Researcher: The target is Antitoxin, with the sequence: MENMTYSNFRSHLADALDRVVDDHQPILVTRQSGKPAVVMSLEDFKSYEETAYLMASANNATRLNQAIQQLEKKKGKIKGLIEE

The starting minibinder is: QSKMSKALKKLRKSTRDFKKASESGDDEEFVSAALQLLKNAMAFEALTGASFDSFSKFKEALKKLR

Structure prediction before any mutation:
């Protein structure tokens, strides 16, 4: 992650935002006093948000557990055939 | 391109692939896409130093395959 001081970020704002958007390169902005902030393109933020939504979905988790159970049954069937 | 930029690109691709796999009805495809999505999400966590609660259900489910 690229680091910039507040002063550098302010002085080069247009270039910094262009790199964030065009290069998908988030910037950590640090200040002398205060917590740091991350600047990220809207596109990348929305992508992260969508991923988090899909993984938090109860429906997707249920389907995933069901699909894993089916694969475990197939492994059991395959193992049984080989042993015979 | 930076490690963060590559991680975000992989995350976007695996998100699209997971959505496509969820439409197919194929259990192997769905589990494979979910595993890749979790791997890329965990790589993103490692680069940011953050811990995201939203991944926990997938982490628990996919432990069975390791």
């Amino acid at each position: 992650m690229e680091n910039m001081t507040y002063s550098n970020f302010r002085s080069h704002l247009a270039d910094a935002l262009d790199r964030v958007v065009d290069d998908h390169q988030p910037i950590l902005v640090t200040r002398q006093s205060g917590k740091p902030a991350v600047v990220m393109s809207l596109e990348d933020f929305k992508s992260y948000e969508e991923t988090a939504y899909l993984m938090a979905s109860a429906n997707n988790a249920t389907r995933l557990n069901q699909a894993i159970q089916q694969l475990e049954k197939k492994k059991g069937k395959i193992k049984g055939l080989i042993e015979e | 391109q930076s490690k963060m930029s590559k991680a975000l690109k992989k995350l976007r691709k695996s998100t699209r692939d997971f959505k496509k796999a969820s439409e197919s009805g194929d259990d192997e495809e769905f589990v494979s896409a979910a595993l890749q999505l979790l791997k890329n999400a965990m790589a993103f966590e490692a680069l940011t130093g953050a811990s995201f609660d939203s991944f926990s259900k997938f982490k628990e489910a996919l432990k069975k395959l390791r």

Every structure and outcome here is predicted, and none is measured.

What does F55D do in the binder's loop before helix 3?

Modeller: It comes out ahead in the prediction and becomes the running best. Phe55 rests against target Met55, whereas Asp55 has no lasting partner. Binder Phe52 gains target Thr51 and Ala52, while binder Leu37 and Leu38 lose target Met55. The benefit may come from the loop settling differently.

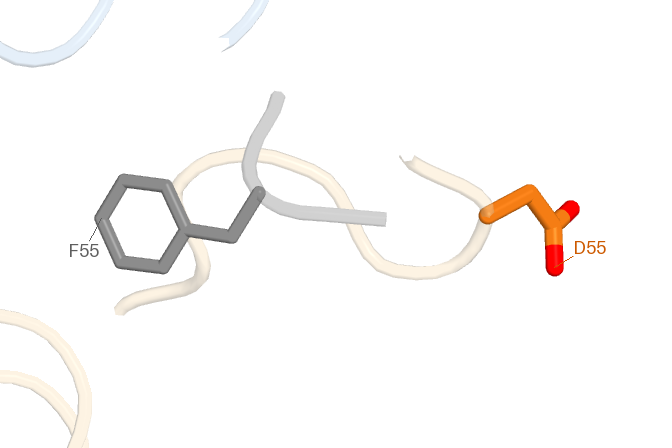
F55D, with the old binder laid onto the new pose, the old side chain gray and the new orange; target residues, blue in close-ups, are too distant to appear here. Throughout, dashed lines are the polar contacts of just the one model drawn; the text follows the consensus of the predictions, so the two can differ.

Researcher: What about F52S in the same loop?

Modeller: Computed binding goes down sharply. Phe52 lies against target Tyr48, Thr51, Ala52 and Met55, and with serine no reliable complex emerges. A small polar side chain probably cannot cover this largely nonpolar patch.

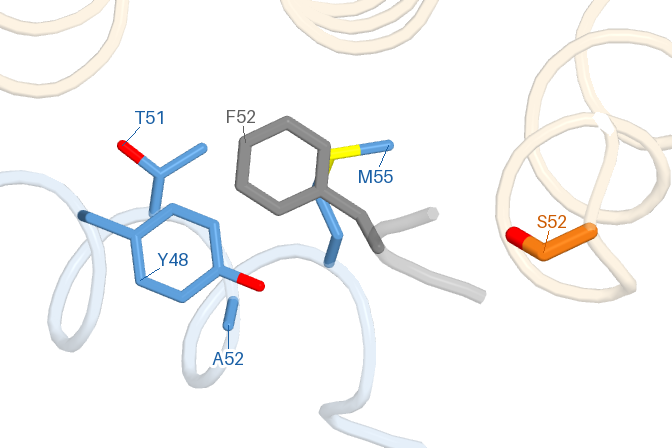
F52S laid onto the earlier pose, beside target Tyr48, Thr51, Ala52 and Met55.

Researcher: And S32H, in helix 2?

Modeller: It is about level by the score, so Ser32 stays. Serine only grazes target Leu81. Histidine leans on it and hydrogen-bonds to target Glu84, but these added contacts bring no evident benefit.

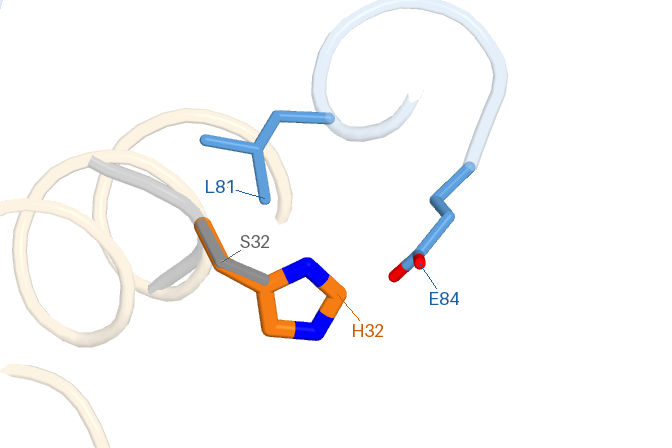
S32H with target Leu81 and Glu84.

Researcher: How does L11V+F30A+V31A fare?

Modeller: It underperforms badly in silico. Leu11 in helix 1 meets target Thr51, while Phe30 and Val31 in helix 2 cover a target helix that includes Leu64, Ile68 and Leu71. Shrinking all three leaves the binder's placement uncertain, plausibly because too much hydrophobic surface is lost.

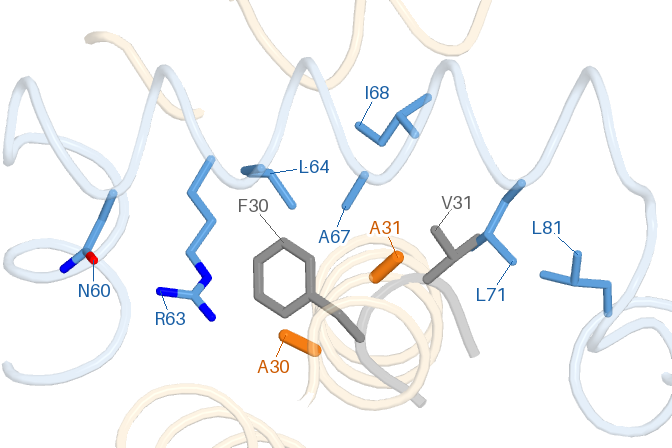
F30A+V31A with target residues including Arg63, Leu64, Ala67, Ile68 and Leu71.

Researcher: What happens with M4I+E45N+A50M?

Modeller: This design is superior by the score, and all three mutations carry forward. In helix 1, Ile4 keeps target Pro26 and trades target Met1 for Glu2, adding a backbone hydrogen bond. In helix 2, Asn45 hydrogen-bonds to target Tyr48, where Glu45 has no stable contact. In the loop, Ala50 only brushes that tyrosine, but the longer Met50 nestles against it and target Val38 and Met40. Filling this hydrophobic patch may help, though no mutation is isolated.

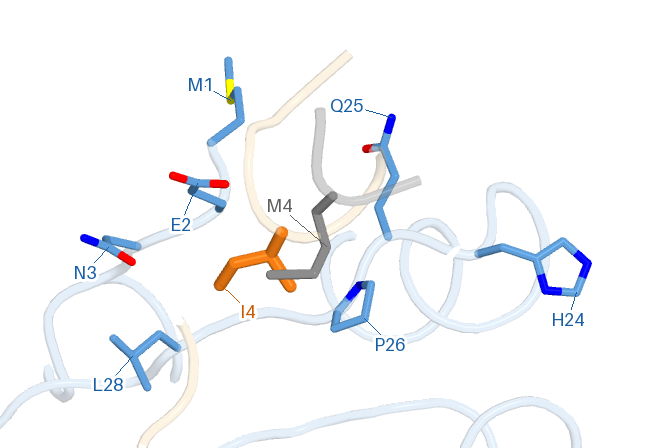
M4I with target residues including Met1, Glu2 and Pro26.

Researcher: And S51Y, next along the loop?

Modeller: It comes out behind in the prediction, so Ser51 stays. Serine skims target Tyr48, and tyrosine makes a backbone hydrogen bond with it. However, binder Ile4 loses its hold on target Glu2, which may outweigh the gain.

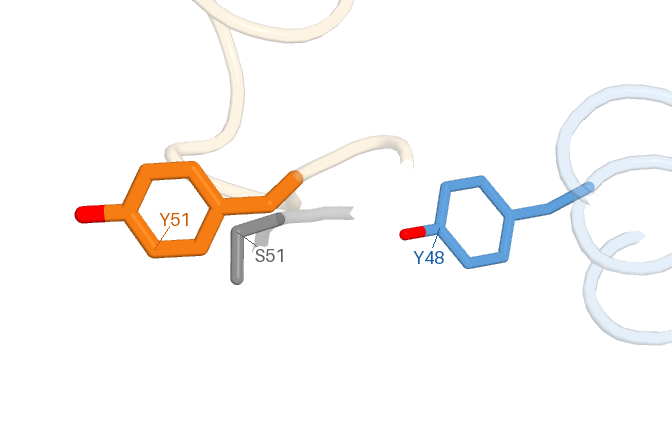
S51Y beside target Tyr48.

Researcher: What does R12Q+M50H+L62W give?

Modeller: A design far inferior by the score. In helix 1, Arg12's salt bridges to target Glu43 and Asp44 give way to a hydrogen bond with Asp44. His50 hydrogen-bonds to target Tyr48 but loses Val38 and Met40. In helix 3, Trp62 meets target Ile82 instead of Leu64. Lost charge pairing and lost hydrophobic contact could both contribute.

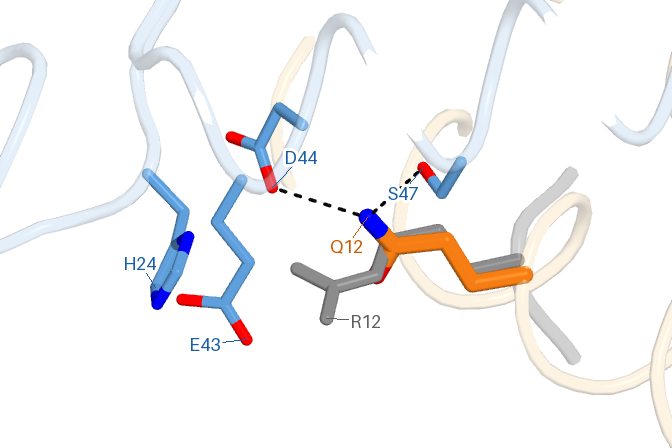
R12Q with target His24, Glu43, Asp44 and Ser47.

Researcher: How about F30W+A34G+F44A, all in helix 2?

Modeller: Computed binding goes down steeply, with no dependable arrangement of the chains. In the running best, Phe30 and Ala34 touch target Leu64, and Phe44 touches target Tyr48. Tryptophan may crowd the site, glycine may loosen the helix, and alanine removes an aromatic ring, but their effects cannot be separated.

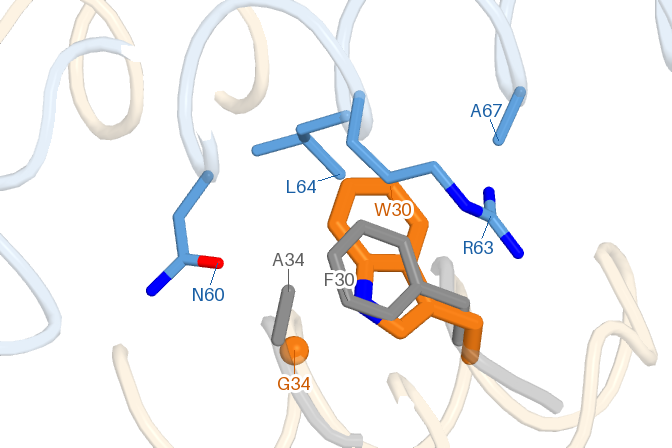
F30W+A34G laid onto the earlier pose, with target Asn60, Arg63, Leu64 and Ala67.

Researcher: And D27Y+A34M+K64R?

Modeller: It falls far behind in the prediction, and its pose is unresolved. Asp27 in helix 2 forms a salt bridge with target Arg63, which tyrosine cannot replace. Methionine may be too bulky where Ala34 meets target Leu64. Binder Lys64, in helix 3, has only glancing contacts to lose.

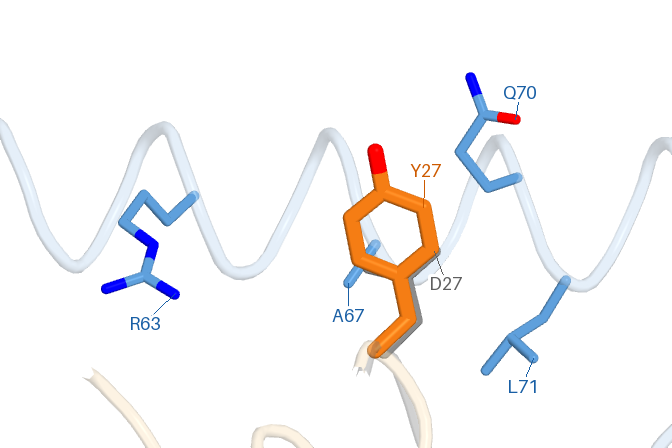
D27Y with target Arg63, Ala67, Gln70 and Leu71.

Researcher: What does R12K do?

Modeller: It outperforms the running best in silico and replaces it. Lysine gives up the salt bridge to target Glu43, keeps the one to Asp44 and lies against Ser47. Elsewhere, binder Met50 gains target Phe45. The slimmer side chain may fit better while still complementing the acidic surface.

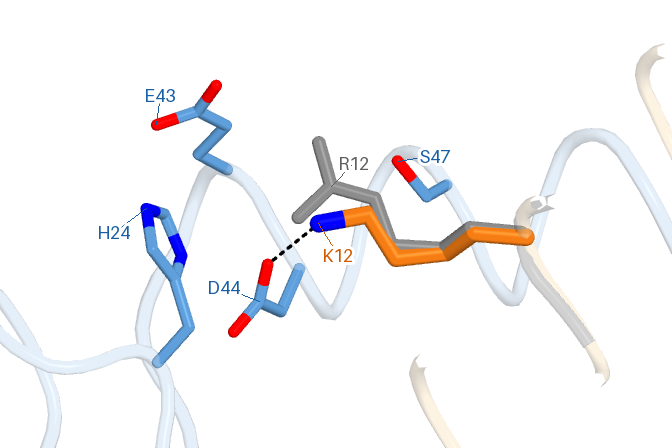
R12K with target His24, Glu43, Asp44 and Ser47.

Researcher: How does L8M+F30P+F44Y compare?

Modeller: It is greatly inferior by the score, and the binder shifts on the target. Met8 in helix 1 exchanges target Pro26 for His24, Pro30 loses target Leu64, and Tyr44 retains target Tyr48. Proline tends to disrupt helices, making it a plausible but unproven cause.

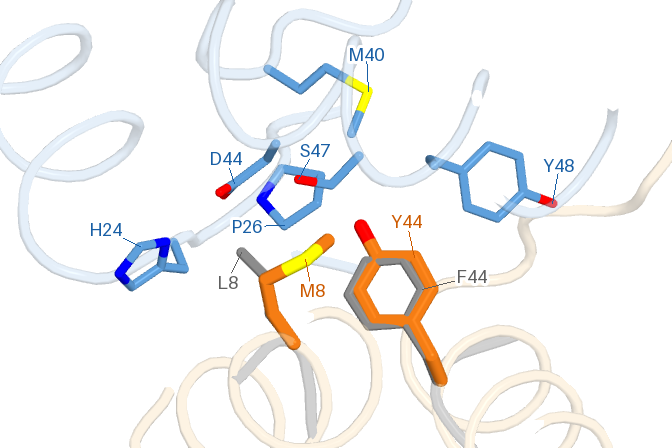
L8M+F44Y, with the old binder laid onto the new pose, near target His24, Pro26, Asp44 and Tyr48.

Researcher: And F30R alone?

Modeller: Computed binding goes down a long way, and no trustworthy pose remains. Phe30 sits against target Arg63 and Leu64. Arginine would put a positive charge beside another and cover the leucine poorly, which suggests that the nonpolar ring matters here.

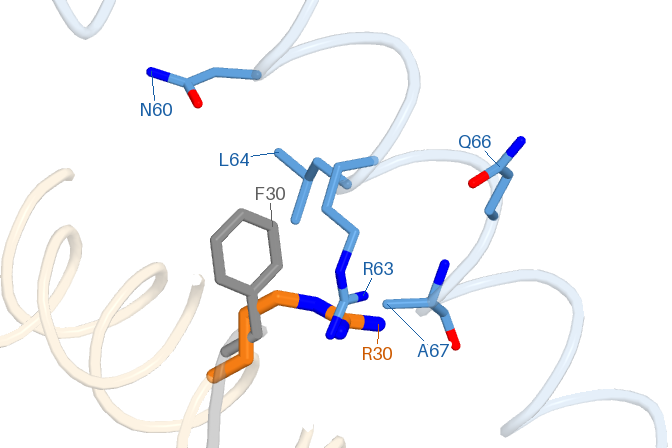
F30R laid onto the earlier pose, with target residues including Arg63 and Leu64.

Researcher: What about K3Y+S5T+K12A, along helix 1?

Modeller: This design underperforms heavily in silico. Tyr3 loses lysine's contacts with target Glu2, and Thr5 moves from target Gln25 to His24, hydrogen-bonding to its backbone. Ala12 cannot form the salt bridge with target Asp44. That fits a preference for positive charge at binder position 12, without isolating it.

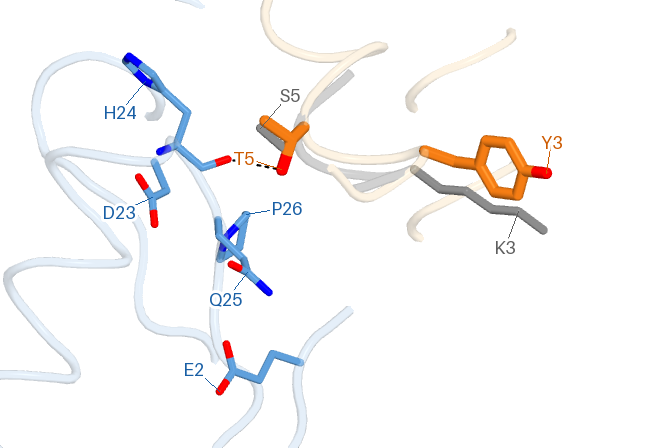
K3Y+S5T with target Glu2, Asp23, His24, Gln25 and Pro26.

Researcher: And G25L, in the loop before helix 2?

Modeller: Computed binding is essentially unchanged, so Gly25 stays. Either residue makes only passing contact with target Arg63, and a new backbone hydrogen bond between binder Ser24 and that arginine yields no clear advantage.

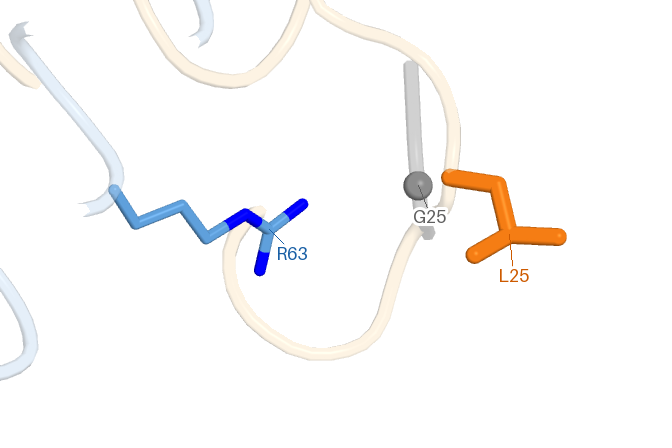
G25L beside target Arg63.

Researcher: What comes of L11Y+L37I+K64F?

Modeller: It comes out far behind in the prediction, without a credible docked position. Binder Leu11 and Leu37 both meet target Thr51, and Leu37 also reaches target Met55. Bulky tyrosine or differently branched isoleucine may spoil that fit, while phenylalanine cannot make Lys64's hydrogen bond to target Asn65.

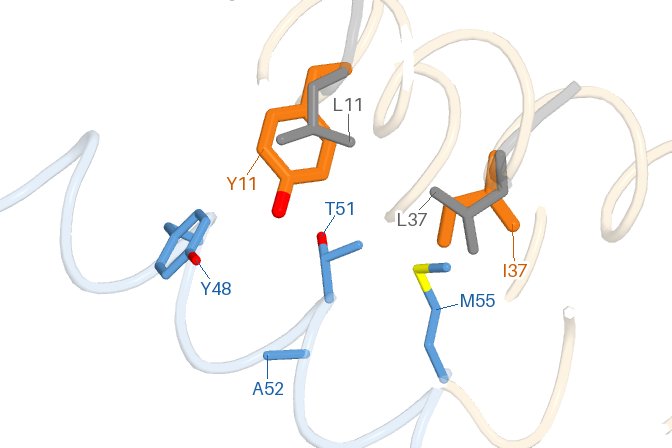
L11Y+L37I with target Tyr48, Thr51, Ala52 and Met55.

Researcher: How does K57E+K59V+L62V fare in helix 3?

Modeller: Computed binding goes up, and all three mutations are kept. Glu57 drops lysine's contacts along target Met55 to Ala58, retains Ala61 and hydrogen-bonds to Asn65. Val59 reaches target Met55, where Lys59 has no consistent partner, while the shorter Val62 nearly loses target Leu64. The new polar and hydrophobic contacts may outweigh the losses, but individual credit is uncertain.

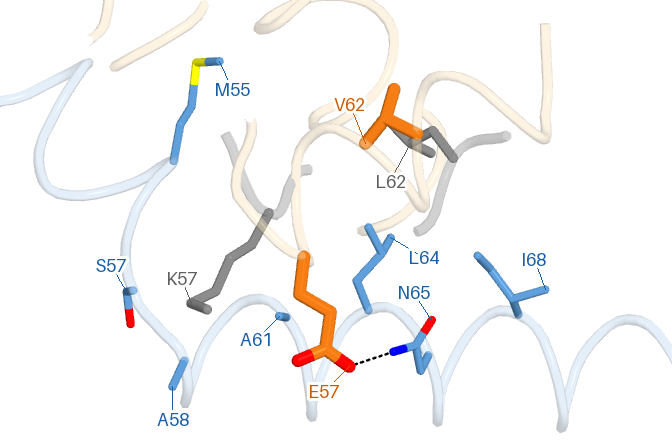
K57E+L62V with target residues including Met55, Ala61, Leu64 and Asn65.

Researcher: Which design is best overall?

Modeller: The one carrying M4I+R12K+E45N+A50M+F55D+K57E+K59V+L62V. It is far superior to the start by the score, with a confidently predicted interface. Its sequence is: QSKISKALKKLKKSTRDFKKASESGDDEEFVSAALQLLKNAMAFNALTGMSFDSDSEFVEAVKKLR

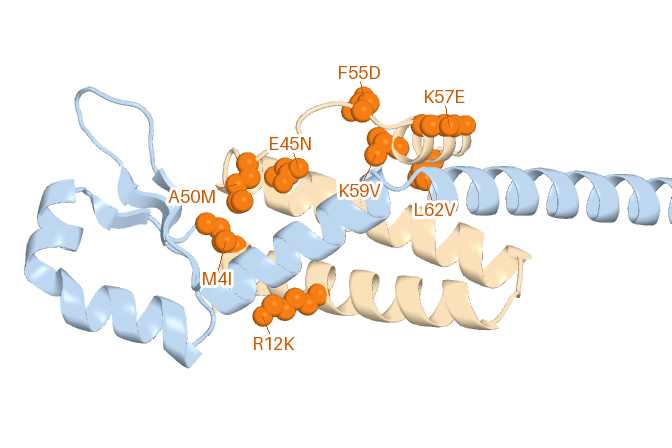
The final complex, with the target pale blue, the binder pale orange and side chains that differ from the start as orange spheres.

Researcher: What does this target want from a binder?

Modeller: The predictions favor hydrophobic coverage of its helices. Single mutations give the clearest support to binder Phe30, against target Arg63 and Leu64, and binder Phe52, against target Tyr48, Ala52 and Met55. Binder Leu11, Val31, Leu37, Phe44 and Phe58 extend that surface. Met50 and Val59 add nonpolar contacts, although both arrive with other mutations.

Around this core, the favored design pairs charges: binder Lys12 with target Asp44, binder Lys19 with target Glu50, and binder Asp27 with target Arg63. Binder Asn45 and Glu57 supply hydrogen bonds, and loop position 55 does better with aspartate than phenylalanine.

The predictions argue against arginine at binder position 30, serine at 52 and tyrosine at 51. Less directly, they discourage removing the charges at 12 and 27 or reshaping several core side chains at once. Larger residues tried at the peripheral positions 25 and 32 offer no computed gain.